Review of a nanobody against acetylglutamate kinase

A phenylalanine on a loop of the target, acetylglutamate kinase, stood out in this site, surrounded by side chains from the nanobody's CDR1, CDR3 and framework. The site also took in a strand and a helical surface of mixed hydrophobic and charged residues. All structures were computer models, and every effect on binding was predicted from them rather than measured.

Target sequence: MRVGVEMLYYEQNVDYPPFTLSRAQMELRDRVRMLWEQHDTWTLSAITSLVFGLPNADAVVSRLLRNPDDFKQVLQLYYGERIASNFRDLLKAHLSIAADLVNAAKAGDANAANAIERKWYANADAIAVLLGSINPYWPQEQWRRMLYRHLELVKRIAVDMLNGRYPASIAAYDENELHTLVMADVMSGGIIHQFHIT

Starting nanobody: QVQLQESGGGLVQAGGSLRLSCAASGRTSRLYLMGWFRQAPGKEREFVAAVYWVAPITYNADSVKGRFTISRDNAKNTVSLQMNSLKPEDTAVYYCAAEVMPPGSIRSDIYWGQGTQVTVSS

Predicted structure:
């Protein structure tokens, strides 16, 4: 019983509370929040274009795949070219696998969808391993759980859209948006701590 | 607008426990972060604990680590602070705080409760 409750809440001891950030800290937080908001924006656009077979699908997917390059530009300032490129490549793969999953689900190919979904979660595990290896304020298990929740919400957006449950799909998007803002704040918060940004 | 109402304060002997509660009402659909601050007489308001509304991630001040536990009940729009092993230096007015993420913004609005007195006698 006690173990279950403790596993639901990850304690973080930080020198500054979330409510009191300096200007430099707020600027990084806001920049990372924008990256995750754009991640959500173009993910929704891509899902919509794929689900409904829209003629703009290739252009929208191409724009979504720029988002990992934008993440790389921020991360390389702190972790260098090699690490930031590894993250960019994992996130590009993540987005490509998600697109494949939507297409397999649309085609009704349950075996392909299941195999692609397993690949998607394995990719999320690799992202969590990378992030956990480079910043002590980014526990790997915390990233894994946040990424799994994000994948779960993205799947709900797509599945509800495929089944014509549009208000439910929008509600899942709204839930996912707030969740990815938490992921953004964990990301910027870890950088702030590790590099002593004041 | 969001309104915050604290409860559960009072007088307790050192070594004892109290549980504070904070209920959020009004426009709560985009609650983001809730937490507690405290202010002792003649001192600056200081951070105690916080929890994200949509993720199981908490923050605790070093001075209360291991003694205080923050939790949330999303169904009741409440956050709670379980305070164990209370010390006279924990005596303060405890304020509930909430960050709400307005639509179309990446900047949160911060709301404060009116405070609840906690007094720890030796």

Numbering is sequential along each chain, not an antibody scheme. All substitutions were in the binder, and each mutant was built on and compared with the baseline, the best design so far.

1. Logged Pro56 to Ile, Ala97 to Gly and Glu99 to Asp: predicted affinity worsened. Pro56 had rested on target Tyr9 and made a backbone hydrogen bond to target Tyr10, whereas Ile56 held no stable contact. Gly97 only grazed target Phe19, though Asp99 stayed against it. The pose shifted, and binder Thr58 lost its backbone pairing with target Tyr10 and Gln12. Disrupted strand pairing was a plausible cause, but no substitution was tested alone.

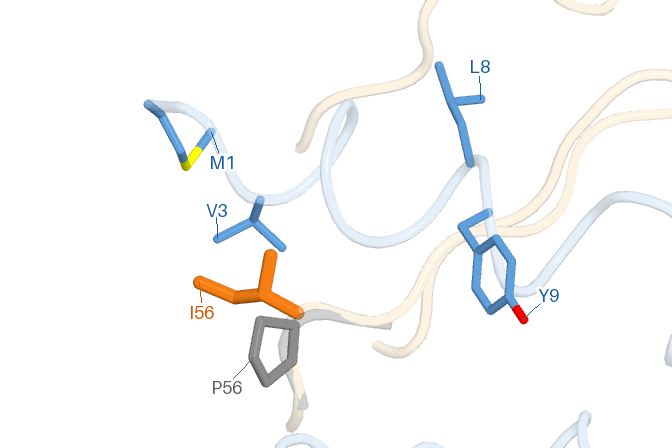
Pro56 to Ile, with the old side chain gray, the new one orange, and target residues including Leu8 and Tyr9 blue. The close-ups each come from a single predicted structure, whose polar contacts are dashed; the description keeps to bonds found in a majority of the models.

2. With Val51 changed to Ser, affinity was expected to stay about the same. The small polar side chain gave up this CDR2 position's contact with target Tyr9, suggesting that the contact contributed little. The baseline kept Val51.

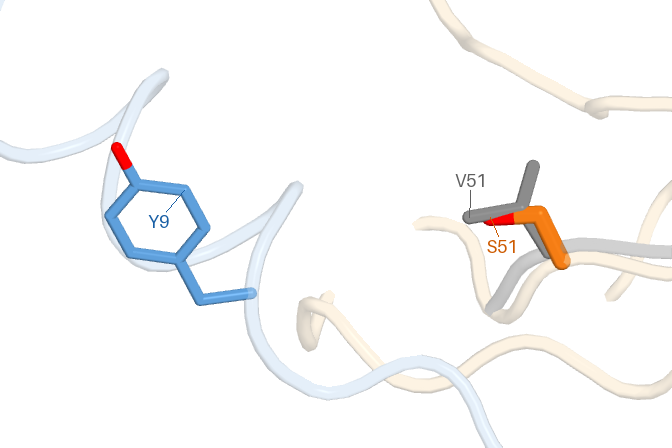
Val51 to Ser, with target Tyr9.

3. Assessed Leu31 to Arg, Leu33 to Tyr and Ala50 to Phe; the computed verdict was detrimental. Arg31 lost a marginal contact with target Leu178. Tyr33 still lay against target Pro18 and Phe19, and Phe50 met Pro18 where alanine had only brushed Phe19. The larger rings may have crowded that loop, but the contacts gave no clear explanation.

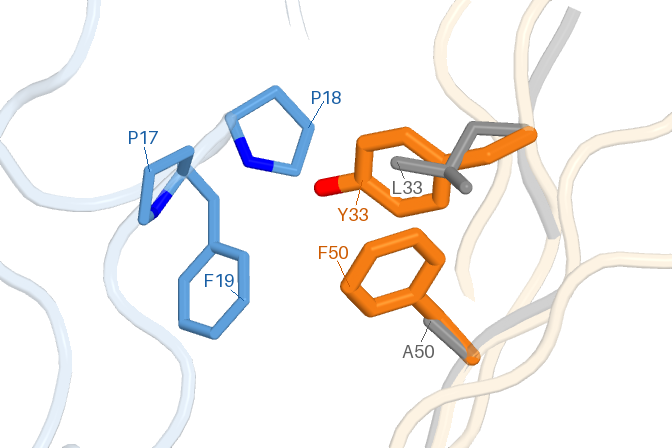
Leu33 to Tyr and Ala50 to Phe, with target Pro17, Pro18 and Phe19 and the old binder overlaid on the new pose.

4. Tyr59 to Ile left predicted affinity essentially unchanged. Isoleucine kept this CDR2 position against target Val14 and Pro18 but no longer reached Gln12. An aliphatic side chain appeared sufficient here, and the starting design remained the baseline.

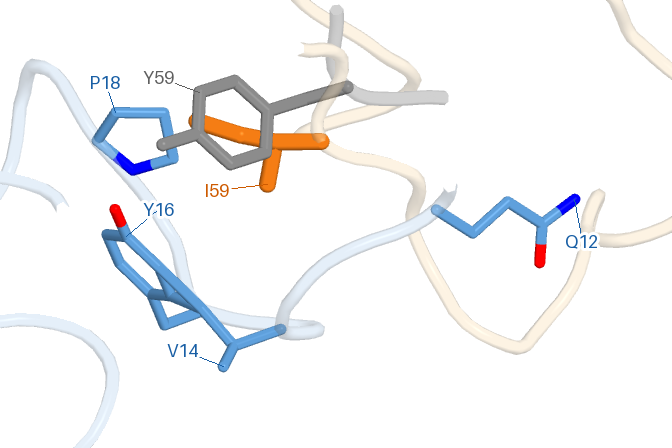
Tyr59 to Ile, with target Gln12, Val14 and Pro18.

5. With Tyr32 changed to Phe, affinity was expected to increase. Removing the hydroxyl in CDR1 cost hydrogen bonds to target Asp185 and the backbone of Leu181 and Val182, but the ring lay against all of them. Binder Ile57 also gained contact with target Met146, and binder Glu99 formed a salt bridge with target Arg33, though it neared the like charge of Asp185. The hydroxyl's bonds may not have repaid the cost of accommodating it. Phe32 entered the baseline.

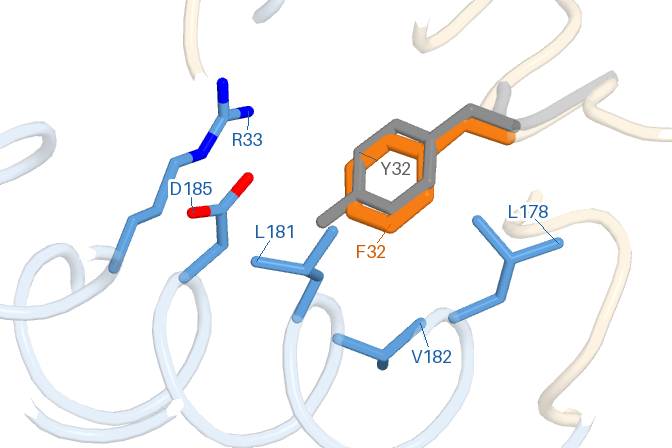
Tyr32 to Phe, with target Leu181, Val182 and Asp185.

6. The mutant combining Leu31 to His, Phe32 to Tyr and Ala50 to Gly was predicted to be detrimental. Tyr32 recovered its hydrogen bonds, His31 just brushed target Leu178, and Gly50 lost light contact with target Pro18 and Phe19. Undoing the previous gain probably contributed, although the other substitutions could have mattered too.

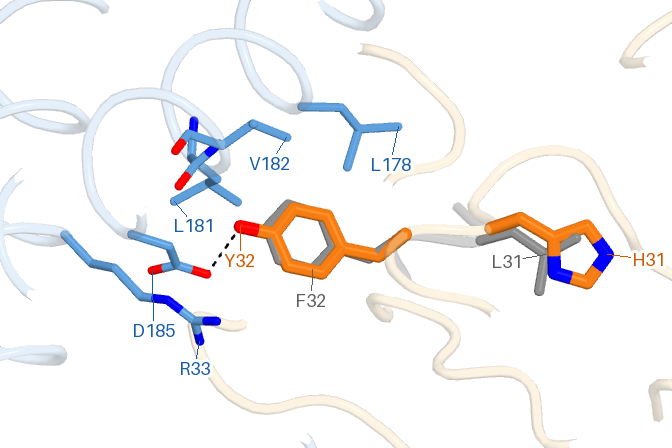
Phe32 to Tyr and Leu31 to His, with target Leu178, Leu181, Val182 and Asp185.

7. Logged Phe32 to His: predicted affinity improved. Histidine stayed against target Leu181 and Val182 and hydrogen-bonded to Asp185, which binder Tyr52 now also touched. Tyr32 had bonded to the same aspartate, so the advantage probably lay in offering a polar partner on a more compact ring. His32 was carried forward.

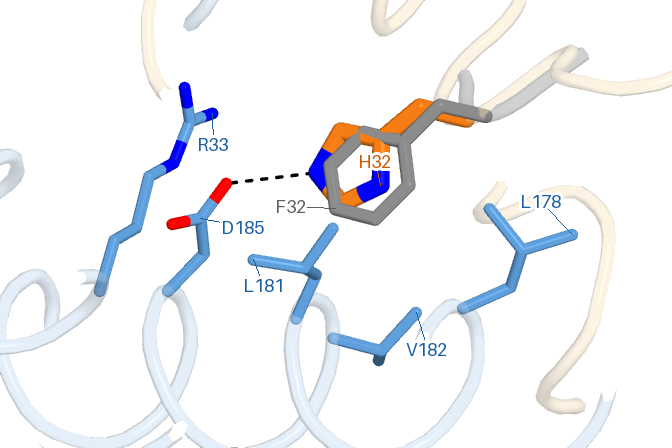
Phe32 to His, with target Leu181, Val182 and Asp185.

8. On changing Arg30 to Lys, affinity was expected to fall. This CDR1 position kept its contact with target Leu178 but lost the salt bridge to Glu177, and CDR3 lost contacts with target Arg33 and Met34. Positive charge alone seemed insufficient without arginine's reach and broad guanidinium group.

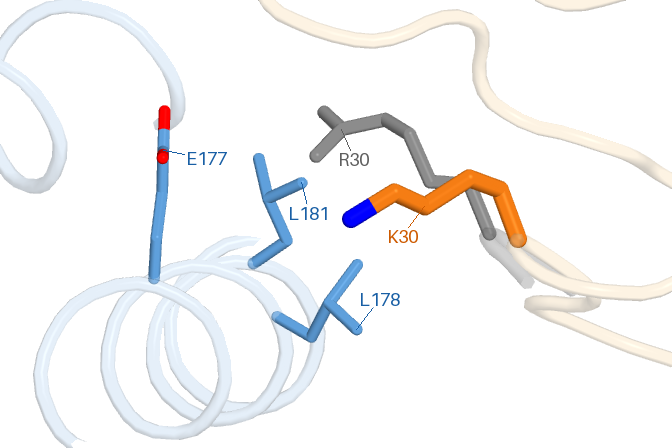
Arg30 to Lys, with target Glu177, Leu178 and Leu181.

9. Assessed Met101 to Gln; the modelled effect was detrimental. In CDR3, methionine had nestled against target Arg33 and Leu181. Glutamine retained the leucine contact and hydrogen-bonded to the arginine, which may not have compensated for placing an amide beside a hydrophobic surface.

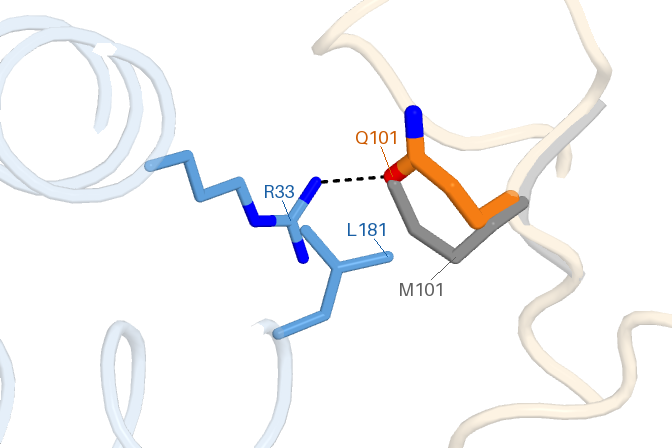
Met101 to Gln, with target Arg33 and Leu181.

10. Logged Val54 to Lys, Ile57 to Gly and Ser108 to Thr: predicted affinity worsened greatly. In the baseline, Val54 had touched target Leu178, Ile57 had covered target Gln142 and Met146, and Ser108 had hydrogen-bonded to target Arg33. The mutant could not be placed reliably, so its contacts were unknown. Loss of hydrophobic packing in CDR2 was one possible cause, but the substitutions could not be separated.

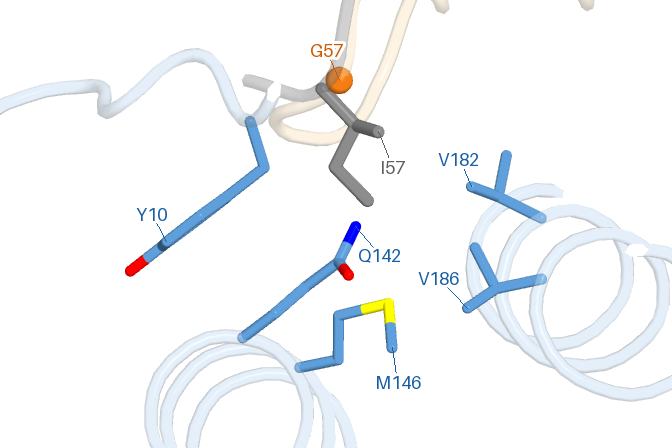
Ile57 to Gly, with target Tyr10, Gln142 and Met146.

11. With Tyr52 changed to Asp, affinity was expected to drop sharply. The CDR2 ring had lain across target Val182 and Asp185, and the mutant gave no trustworthy binding pose. Aspartate probably did harm both by removing that surface and by bringing a negative charge toward the target's carboxylate.

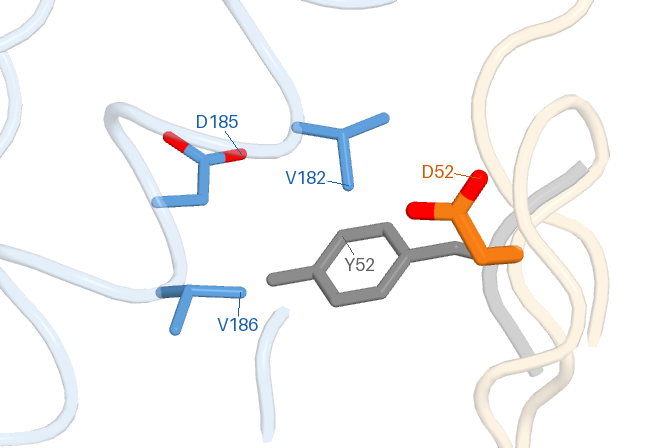
Tyr52 to Asp, with target Val182, Asp185 and Val186.

12. For Tyr52 to Leu, the computed verdict was unfavorable. Leucine lost target Asp185 and only skimmed Val182 and Val186, while binder Ile57 came away from target Met146. Hydrophobicity apparently could not replace the ring's length and flat shape.

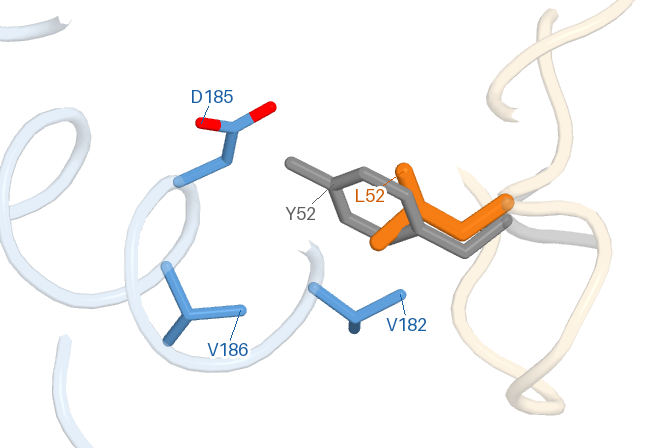
Tyr52 to Leu, with target Val182, Asp185 and Val186.

13. Tyr59 to Trp worsened predicted affinity. Tryptophan met target Gln12 and Val14 just as tyrosine had, so the contacts did not explain the loss. Since isoleucine had been tolerated, excess bulk was a possibility.

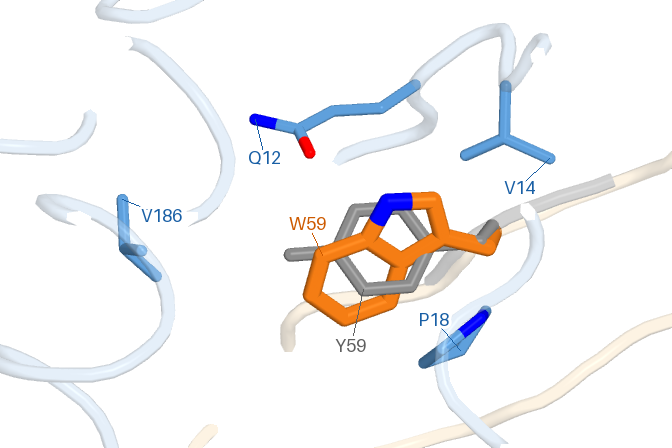
Tyr59 to Trp, with target Gln12, Val14 and Pro18.

14. On changing Tyr52 to Asn, affinity was expected to decrease. Asparagine touched target Val182 but not Asp185, and binder Ile57 lost target Gln142 and Met146. New framework contacts with target Asn13 and Thr20 did not make up the difference. The neutral amide cost less than aspartate had, consistent with separate penalties for losing the ring and adding negative charge.

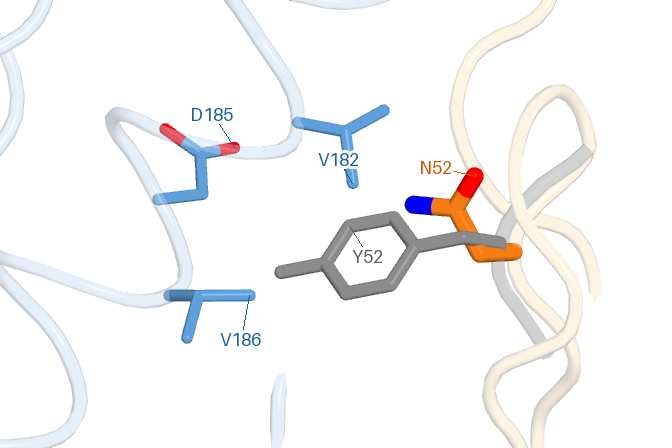
Tyr52 to Asn, with target Val182, Asp185 and Val186.

15. Assessed Met101 to Val, Arg107 to Lys and Ile110 to Val; the predicted effect was beneficial. Val101 kept target Leu181 but released Arg33, Lys107 preserved the salt bridge to target Asp30, and Val110 remained against target Phe19. Smaller side chains of similar chemistry may have let CDR3 fit more easily, but no new contact explained the gain and no single substitution could be credited. All three joined the baseline.

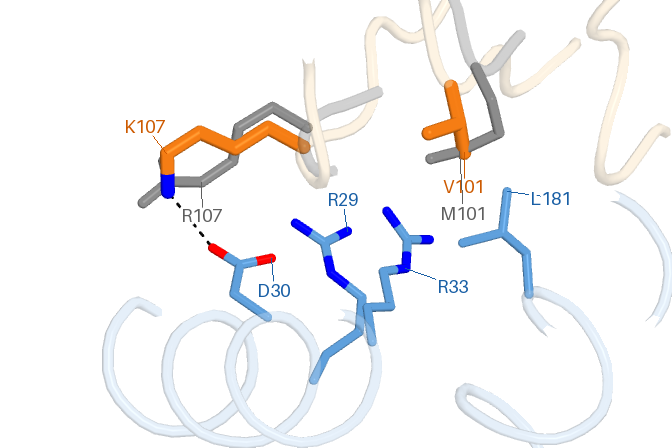
Arg107 to Lys and Met101 to Val, with target Arg29, Asp30, Arg33 and Leu181.

16. Logged Tyr59 to Val: predicted affinity was roughly maintained. Valine kept target Val14 and lost Gln12, again suggesting that a modest hydrophobic side chain was enough. The baseline retained Tyr59.

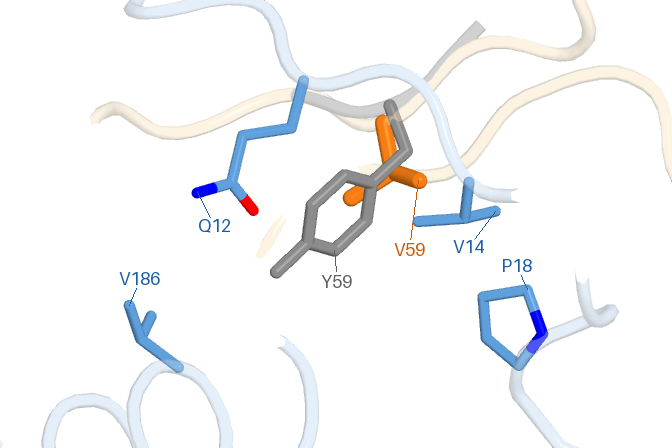
Tyr59 to Val, with target Gln12, Val14 and Pro18.

The best design was mutant 15, which differed from the start by Tyr32 to His, Met101 to Val, Arg107 to Lys and Ile110 to Val. It was predicted to bind far better than the starting nanobody, and its interface was modelled with confidence.

Final nanobody: QVQLQESGGGLVQAGGSLRLSCAASGRTSRLHLMGWFRQAPGKEREFVAAVYWVAPITYNADSVKGRFTISRDNAKNTVSLQMNSLKPEDTAVYYCAAEVVPPGSIKSDVYWGQGTQVTVSS

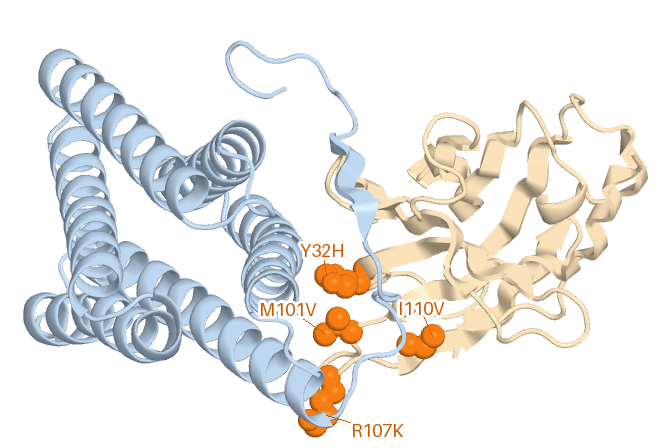
The final complex, with the target pale blue, the binder pale orange and side chains that differ from the start as orange spheres.

On the target's helical surface, the predictions favored tyrosine at binder position 52, against target Val182 and Asp185, and arginine at 30, reaching target Glu177. At binder position 32 they preferred histidine, then phenylalanine, then tyrosine. In CDR3 they favored, as a set, valine at 101 against target Leu181, lysine at 107 opposite target Asp30, and valine at 110 beside target Phe19.

The favored models also kept the backbone of binder Pro56 and Thr58 paired with the target strand, hydrophobic side chains at binder 54 and 57, and binder Leu33, Ala50 and Ala97 around target Phe19, although none of these positions was tested alone. Binder position 51 tolerated serine, and 59 accepted isoleucine or valine.

The predictions argued against removing the ring at binder 52, above all for an acid, and against lysine at 30, tryptophan at 59 or glutamine at 101. An added hydrogen bond was not in itself a sign of better predicted binding: the side chain's size and shape seemed to matter as well.